# Substitutions at the interface of an antibody Fv with 4a-hydroxytetrahydrobiopterin dehydratase

The starting design was an antibody Fv modelled against a largely helical surface of 4a-hydroxytetrahydrobiopterin dehydratase from Bacteroidota. All structures were predicted, and every binding outcome was inferred from them rather than measured.

Target sequence: MYWNKEEEKISKEFTFKNFKEALNFVNQVGELAEAMNHHPDILLHDYKKVTISLTSHDKGHVTDRDHQLASKIDALV

Starting design: VH: EVQLQQSGAELVKPGASVKLSCKASGYTSSMSLMHWVKQRPGRGLEWIGRIITKFGTTKYNEKFKSKATLTVDKPSSTAYMQLSSLTSEDSAVYYCARLYLSMDLAMMYWGQGTTLTVSS VL: QAVVTQESALTTSPGETVTLTCRSSTGAIRASHLLNWVQEKPDHLFTGLIGGTSNRNPGVPARFSGSLIGNKAALTITGAQTEDEAIYFCALQINAFLVFGGGTKLTVL

Numbering is sequential along each chain. Binder residues carry the prefix VH or VL, and all others belong to the target.

CDR-H1 and CDR-H2 covered the target's N27–L32 stretch, where VH K54 formed a salt bridge with E31. CDR-H2 also reached A75 and L76 near the C-terminus. CDR-H3 spanned L32, A35, R65 and K72, while VL lay along the helix from H67 to A75. Each step below was made on the current lead and compared with it.

## The CDR-H3 and CDR-L3 loops and the neighbouring VH surface

Step 1 introduced VH S102→A, replacing a serine that only grazed target A35. The substitution was predicted to be beneficial and was carried forward. Alanine made marginal contact with A35 and K72. Removing a hydroxyl may have lowered the cost of shedding water here, although the contacts offered little explanation.

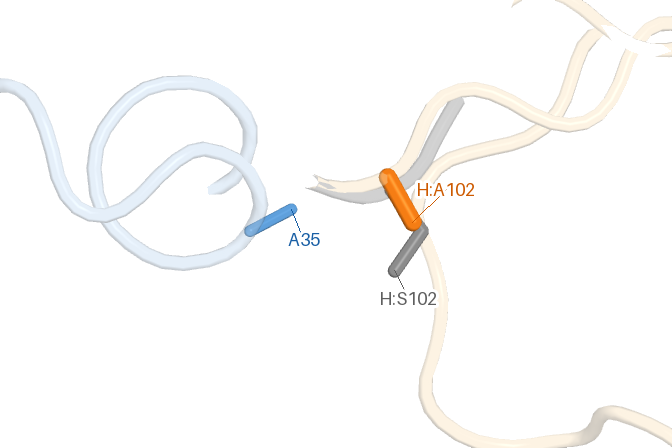
VH S102→A beside target A35, with the old side chain in gray, the new one in orange and the target in blue. These views use one predicted model apiece and draw its polar contacts as dashes; only those that persist from model to model count as bonds in the text.

In step 2, VL N95→G removed a side chain at the fringe of target D74 and A75. Predicted binding was essentially unchanged, and the current lead was retained. Glycine kept the same faint contacts, suggesting that the amide had contributed little.

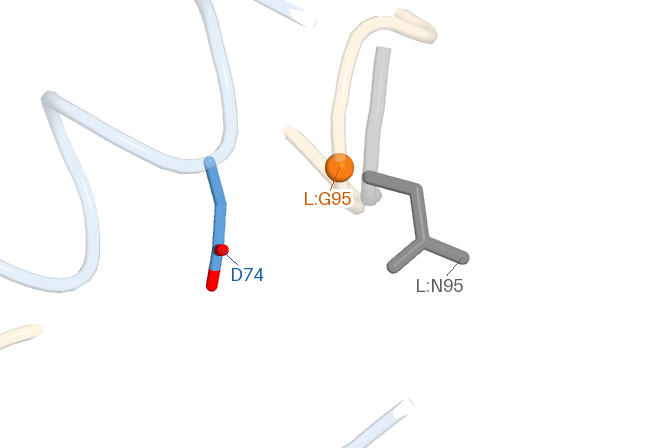
VL N95→G near target D74.

Step 3 combined VH F55→D with VH D104→P. The phenylalanine had rested against target N27, Q28 and E31, and the original aspartate had formed a salt bridge with R65. The pair was predicted to be strongly deleterious. VH D55 only skimmed N24 and Q28, VH P104 made no lasting contact, and the pose shifted, with loss of the VH K54–E31 salt bridge and the VH R50–L76 hydrogen bond. Lost ring packing, lost charge pairing or a constrained backbone could each have contributed.

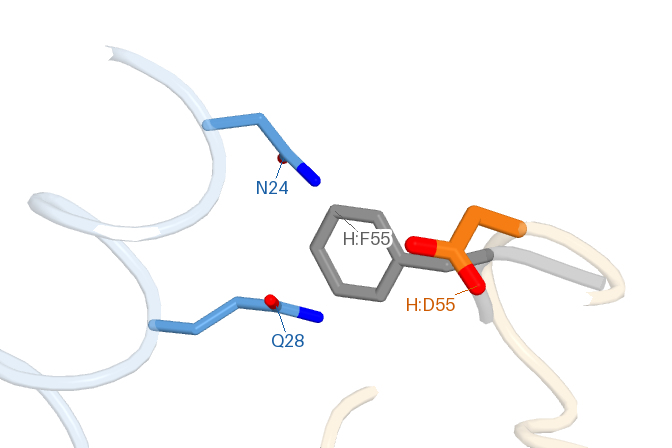
VH F55→D with target N24 and Q28, the old binder overlaid on the new pose.

Step 4 tested VL N95→L at the asparagine loosely adjoining target D74 and A75. The change was predicted to be neutral and was not adopted. Leucine did settle against D74, but a hydrocarbon probably gains little beside a carboxylate.

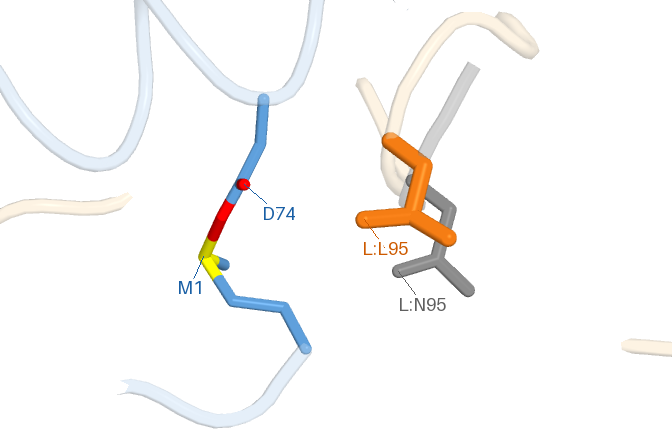
VL N95→L with target M1 and D74.

Step 5 paired VH M103→S with VH A106→N. The methionine backbone had hydrogen-bonded to the target's A35 backbone and to K72, whereas the alanine had no persistent contact. This variant was predicted to bind better and became the current lead. VH S103 kept only the bond to K72, VH N106 added a bond to that lysine, and VH L101 stopped packing against it. An amide is a plausible partner for a lysine's charged tip, but neither substitution was tested alone.

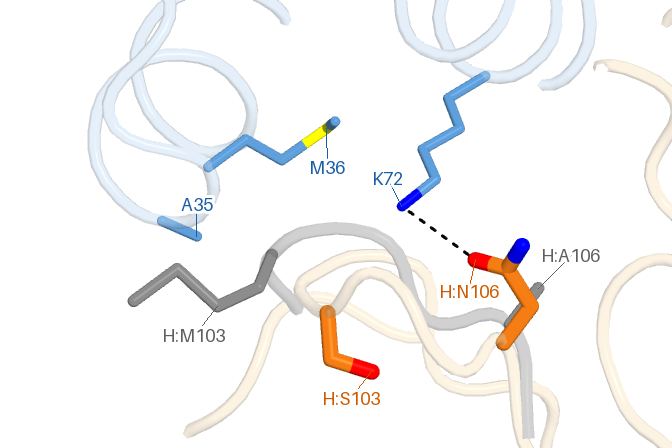
VH M103→S and VH A106→N with target A35, M36 and K72.

In step 6, VH L33→P and VH L101→D replaced two leucines. The first had brushed target A75, and the second had leaned on L32 while bonding to K72 through its backbone. Predicted binding was reduced. Proline still brushed A75 and aspartate kept the backbone bond, but the L32 packing and the VH R50–L76 bond were lost as the pose moved. A carboxylate probably suited the nonpolar L32 surface poorly, though the proline may also have mattered.

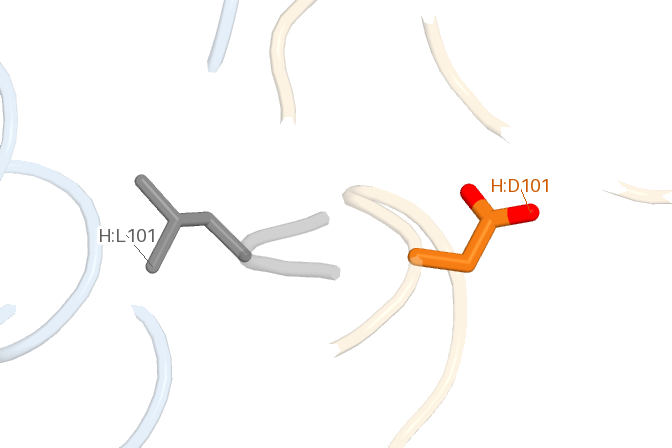
VH L101→D, the old binder overlaid on the new pose, with no target residue near enough to draw.

Step 7 applied VL N95→G to the updated lead, where the asparagine still lay at the edge of target D74 and A75. It was predicted to be neutral and was set aside. Local contacts stayed faint, and added packing between VH M31 and E31 brought no evident advantage.

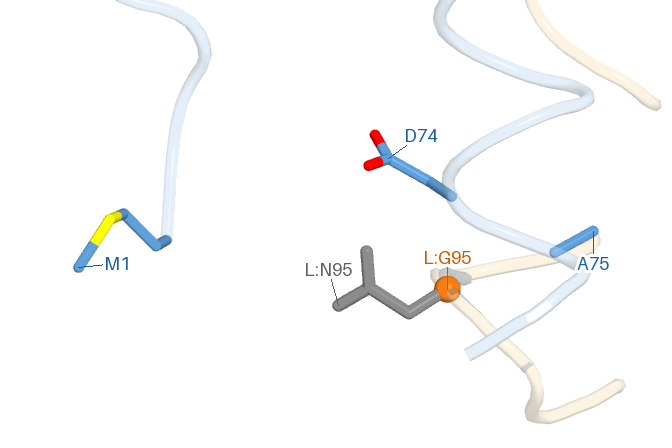
VL N95→G with target M1, D74 and A75.

## CDR-H2 and the adjoining loops

Step 8 made the single substitution VH F55→L, at the ring covering target N27, Q28 and E31. It was predicted to destabilize the complex severely. Leucine reached only Q28, and the VH T57–Q28 and VH R50–L76 hydrogen bonds disappeared. Hydrophobicity alone thus seemed insufficient. A broad, flat ring may be needed to span this helix face and position its neighbours.

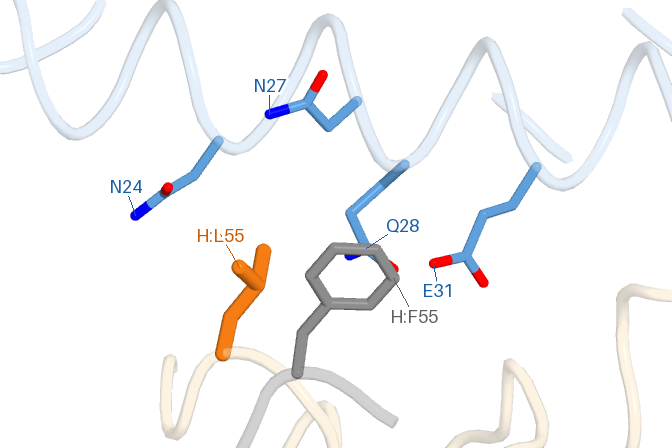
VH F55→L with target N24, N27, Q28 and E31.

Step 9 combined VH M34→D, at a residue without stable target contact, with the reversion VH A102→S, at the margin of target A35. Predicted binding stayed about the same, and neither was kept. Contacts at both positions were unaltered. Given step 1, the advantage of alanine may have depended on context or been masked by the accompanying change.

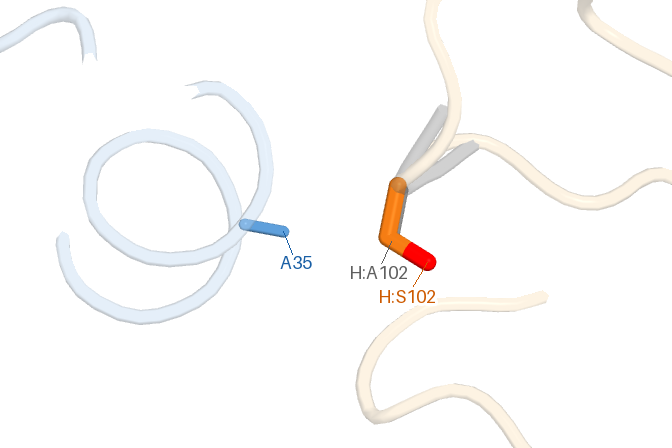
VH A102→S beside target A35.

Step 10 introduced VH N106→R and VL S32→T. The asparagine had hydrogen-bonded to target K72, and the serine had sat against H67 and Q68 with a backbone bond to S71. The variant was predicted to bind far worse. Threonine preserved the serine's contacts and added D64, while arginine found no steady partner. Replacing a hydrogen-bond acceptor with a bulky cation near K72 was a plausible cause, but was not isolated.

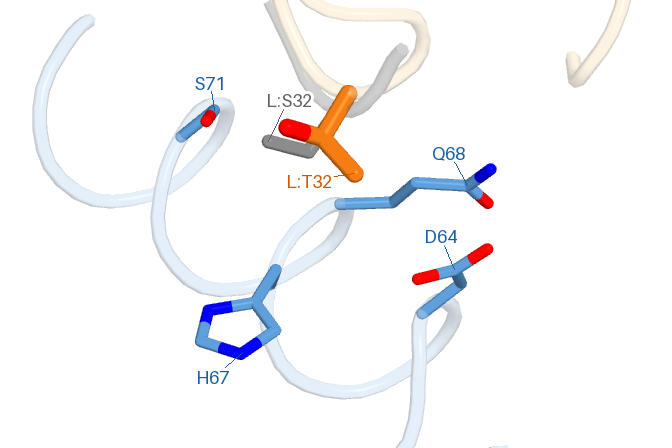
VL S32→T with target D64, H67, Q68 and S71.

In step 11, VH I52→P replaced a side chain touching target L76, and VH D104→R reversed the charge paired with R65. Predicted binding was sharply reduced. Proline lost contact with the target, arginine merely grazed A35, the VH R50–L76 bond broke, and VH F55 withdrew from N27 and E31. Both a disturbed CDR-H2 and repulsion from R65 were possible explanations.

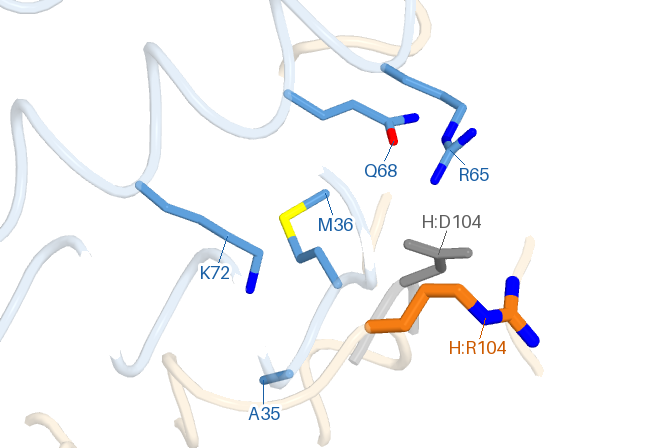
VH D104→R with target A35, M36, R65, Q68 and K72.

Step 12 joined VH T57→D to VL N95→G. The threonine had hydrogen-bonded to target N24 and Q28, while the asparagine remained peripheral to D74 and A75. Together they were predicted to stabilize the complex, and both entered the current lead. Each position kept its partners, and VH L101 regained its packing against K72. Because the glycine alone had been neutral on the same lead, the aspartate was the likelier source, perhaps as a stronger acceptor for the two target amides. A joint effect remained possible.

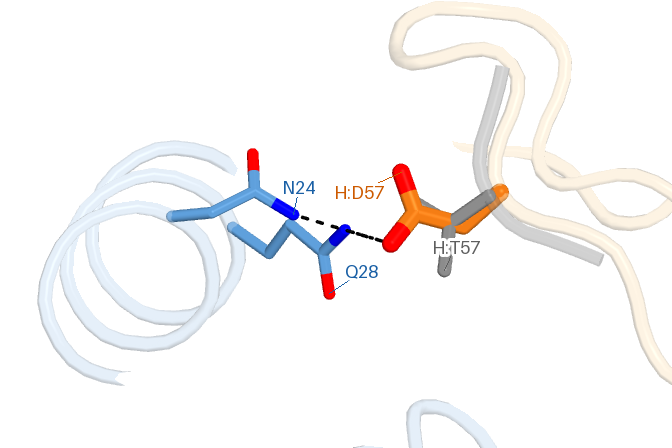
VH T57→D with target N24 and Q28.

## Contacts along the target's C-terminal helix

Step 13 placed rings at two sites through VH I52→F and VL S32→H. The isoleucine had contacted target L76, and the serine H67, Q68 and S71. The combination was predicted to be highly deleterious. Histidine retained the serine's contacts and phenylalanine reached Q28 as well as L76, but VH L101 lost its packing with L32 and K72. The added bulk at either site may have displaced CDR-H3.

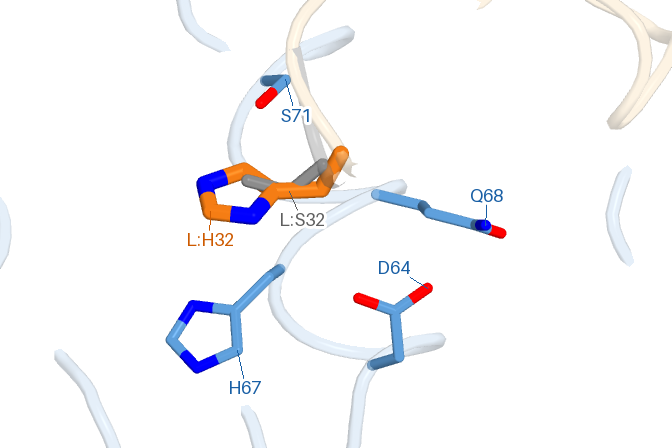
VL S32→H with target D64, H67, Q68 and S71.

Step 14 tested VH D104→Y. In the current lead, this aspartate no longer formed its salt bridge and only skirted target M36, R65 and K72. The substitution was predicted to be neutral and was not retained. Tyrosine lay against M36, R65 and Q68 and hydrogen-bonded to R65, gains possibly offset by lost packing between VH L101 and K72.

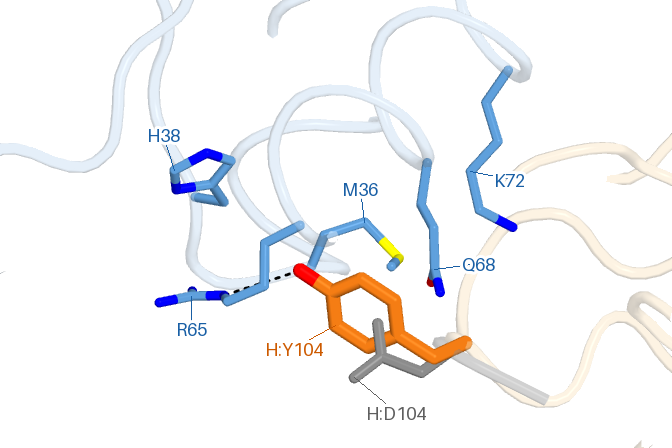
VH D104→Y with target M36, H38, R65, Q68 and K72.

In step 15, VH S103→V and VL S32→Y replaced serines whose backbones bonded to target K72 and S71, respectively. The VL serine also adjoined H67 and Q68. Predicted binding was about unchanged, so the current lead stood. Both new residues preserved these contacts, as might be expected where the hydrogen bonds use the main chain. The VH N106 bond and VH L101 packing at K72 were lost without apparent net cost.

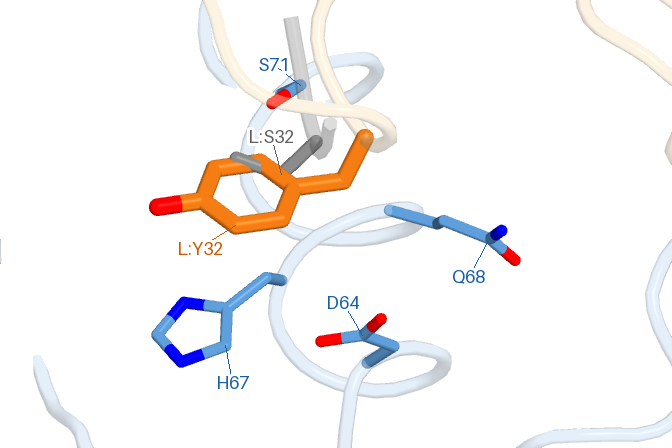
VL S32→Y with target D64, H67, Q68 and S71.

## CDR-H2 across the two target helices

Step 16 combined VH F55→V, at the ring over target N27, Q28 and E31, with VH A102→H, at the slight contact with A35. The variant was predicted to bind worse. Histidine fitted more closely against A35, but valine held only Q28, and the VH D57–Q28 and VH N106–K72 bonds were lost. This was consistent with a need for the ring, although the two effects were not separated.

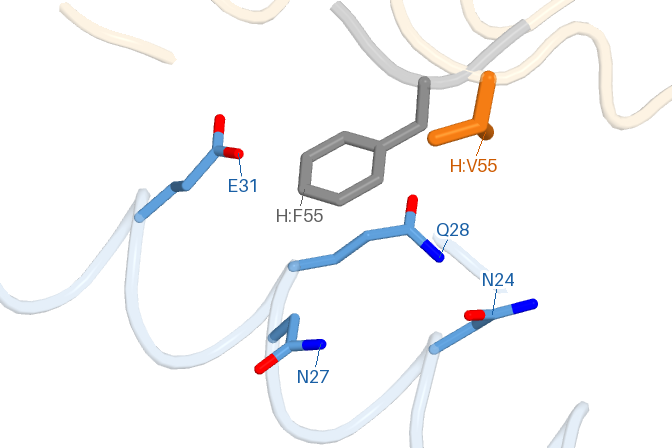
VH F55→V with target N24, N27, Q28 and E31.

Step 17 repeated VH F55→L, now alongside VH D57, with the phenylalanine still spanning target N27, Q28 and E31. Predicted binding was greatly reduced. Leucine again contacted only Q28, and K72 lost its VH L101 packing and VH N106 bond. The nearby aspartate apparently could not compensate for the missing aromatic surface.

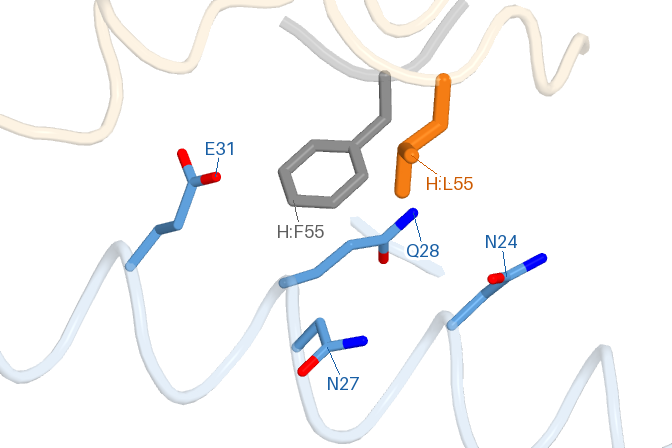
VH F55→L beside target N24, N27, Q28 and E31.

Step 18 introduced VH R50→F, replacing an arginine hydrogen-bonded to the backbone of target A75 and L76. It was predicted to destabilize the complex markedly. Phenylalanine rested on A75 but could form neither bond, and VH K54, VH F55 and VH D57 each lost a contact. New backbone-directed bonds from VH K59 to V77 and VL Q93 to S71 did not compensate. Arginine probably suited this site because the end of a helix exposes carbonyls that favor a positively charged donor.

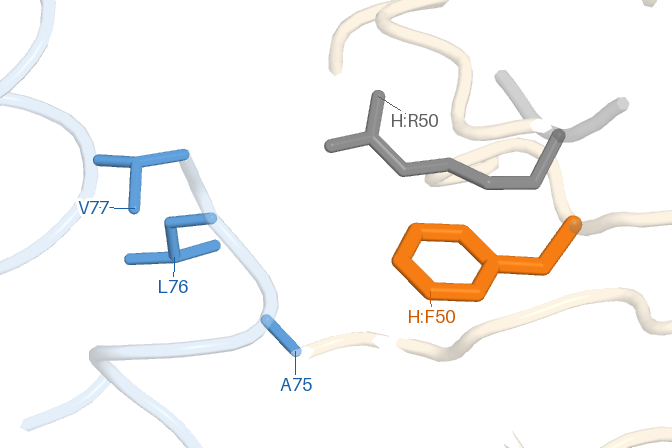
VH R50→F with target A75, L76 and V77.

## The interface as a whole

The best design was the lead from step 12, carrying VH T57→D, VH S102→A, VH M103→S, VH A106→N and VL N95→G. It was predicted to bind far better than the starting design, and its interface was modelled with confidence.

Final design: VH: EVQLQQSGAELVKPGASVKLSCKASGYTSSMSLMHWVKQRPGRGLEWIGRIITKFGDTKYNEKFKSKATLTVDKPSSTAYMQLSSLTSEDSAVYYCARLYLASDLNMMYWGQGTTLTVSS VL: QAVVTQESALTTSPGETVTLTCRSSTGAIRASHLLNWVQEKPDHLFTGLIGGTSNRNPGVPARFSGSLIGNKAALTITGAQTEDEAIYFCALQIGAFLVFGGGTKLTVL

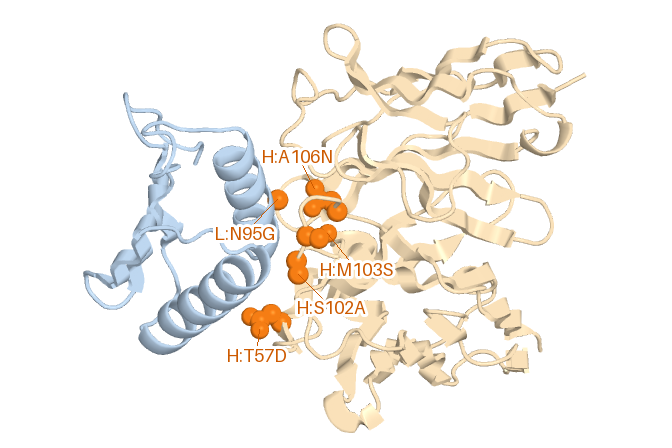
The final complex, with the target in pale blue, the binder in pale orange and side chains that differ from the start as orange spheres.

The predictions most clearly favored two CDR-H2 features: an aromatic ring at VH 55 across target N27, Q28 and E31, and arginine at VH 50 bonding to the C-terminal backbone. Paired substitutions more tentatively supported aspartate at VH 57 facing N24 and Q28, aliphatic side chains at VH 52 and VH 101 against L76 and L32, and a neutral acceptor at VH 106 near K72. Alanine at VH 102 helped in one setting. VL 95 was permissive, and extra contacts there or at VH 104 brought no predicted gain.

The models disfavored smaller, nonaromatic residues at VH 55 and loss of the donor at VH 50. With less certainty, they also argued against proline or a bulky ring at VH 52, a carboxylate at VH 101, and arginine at VH 104 or VH 106, near the target's own positive charges at R65 and K72.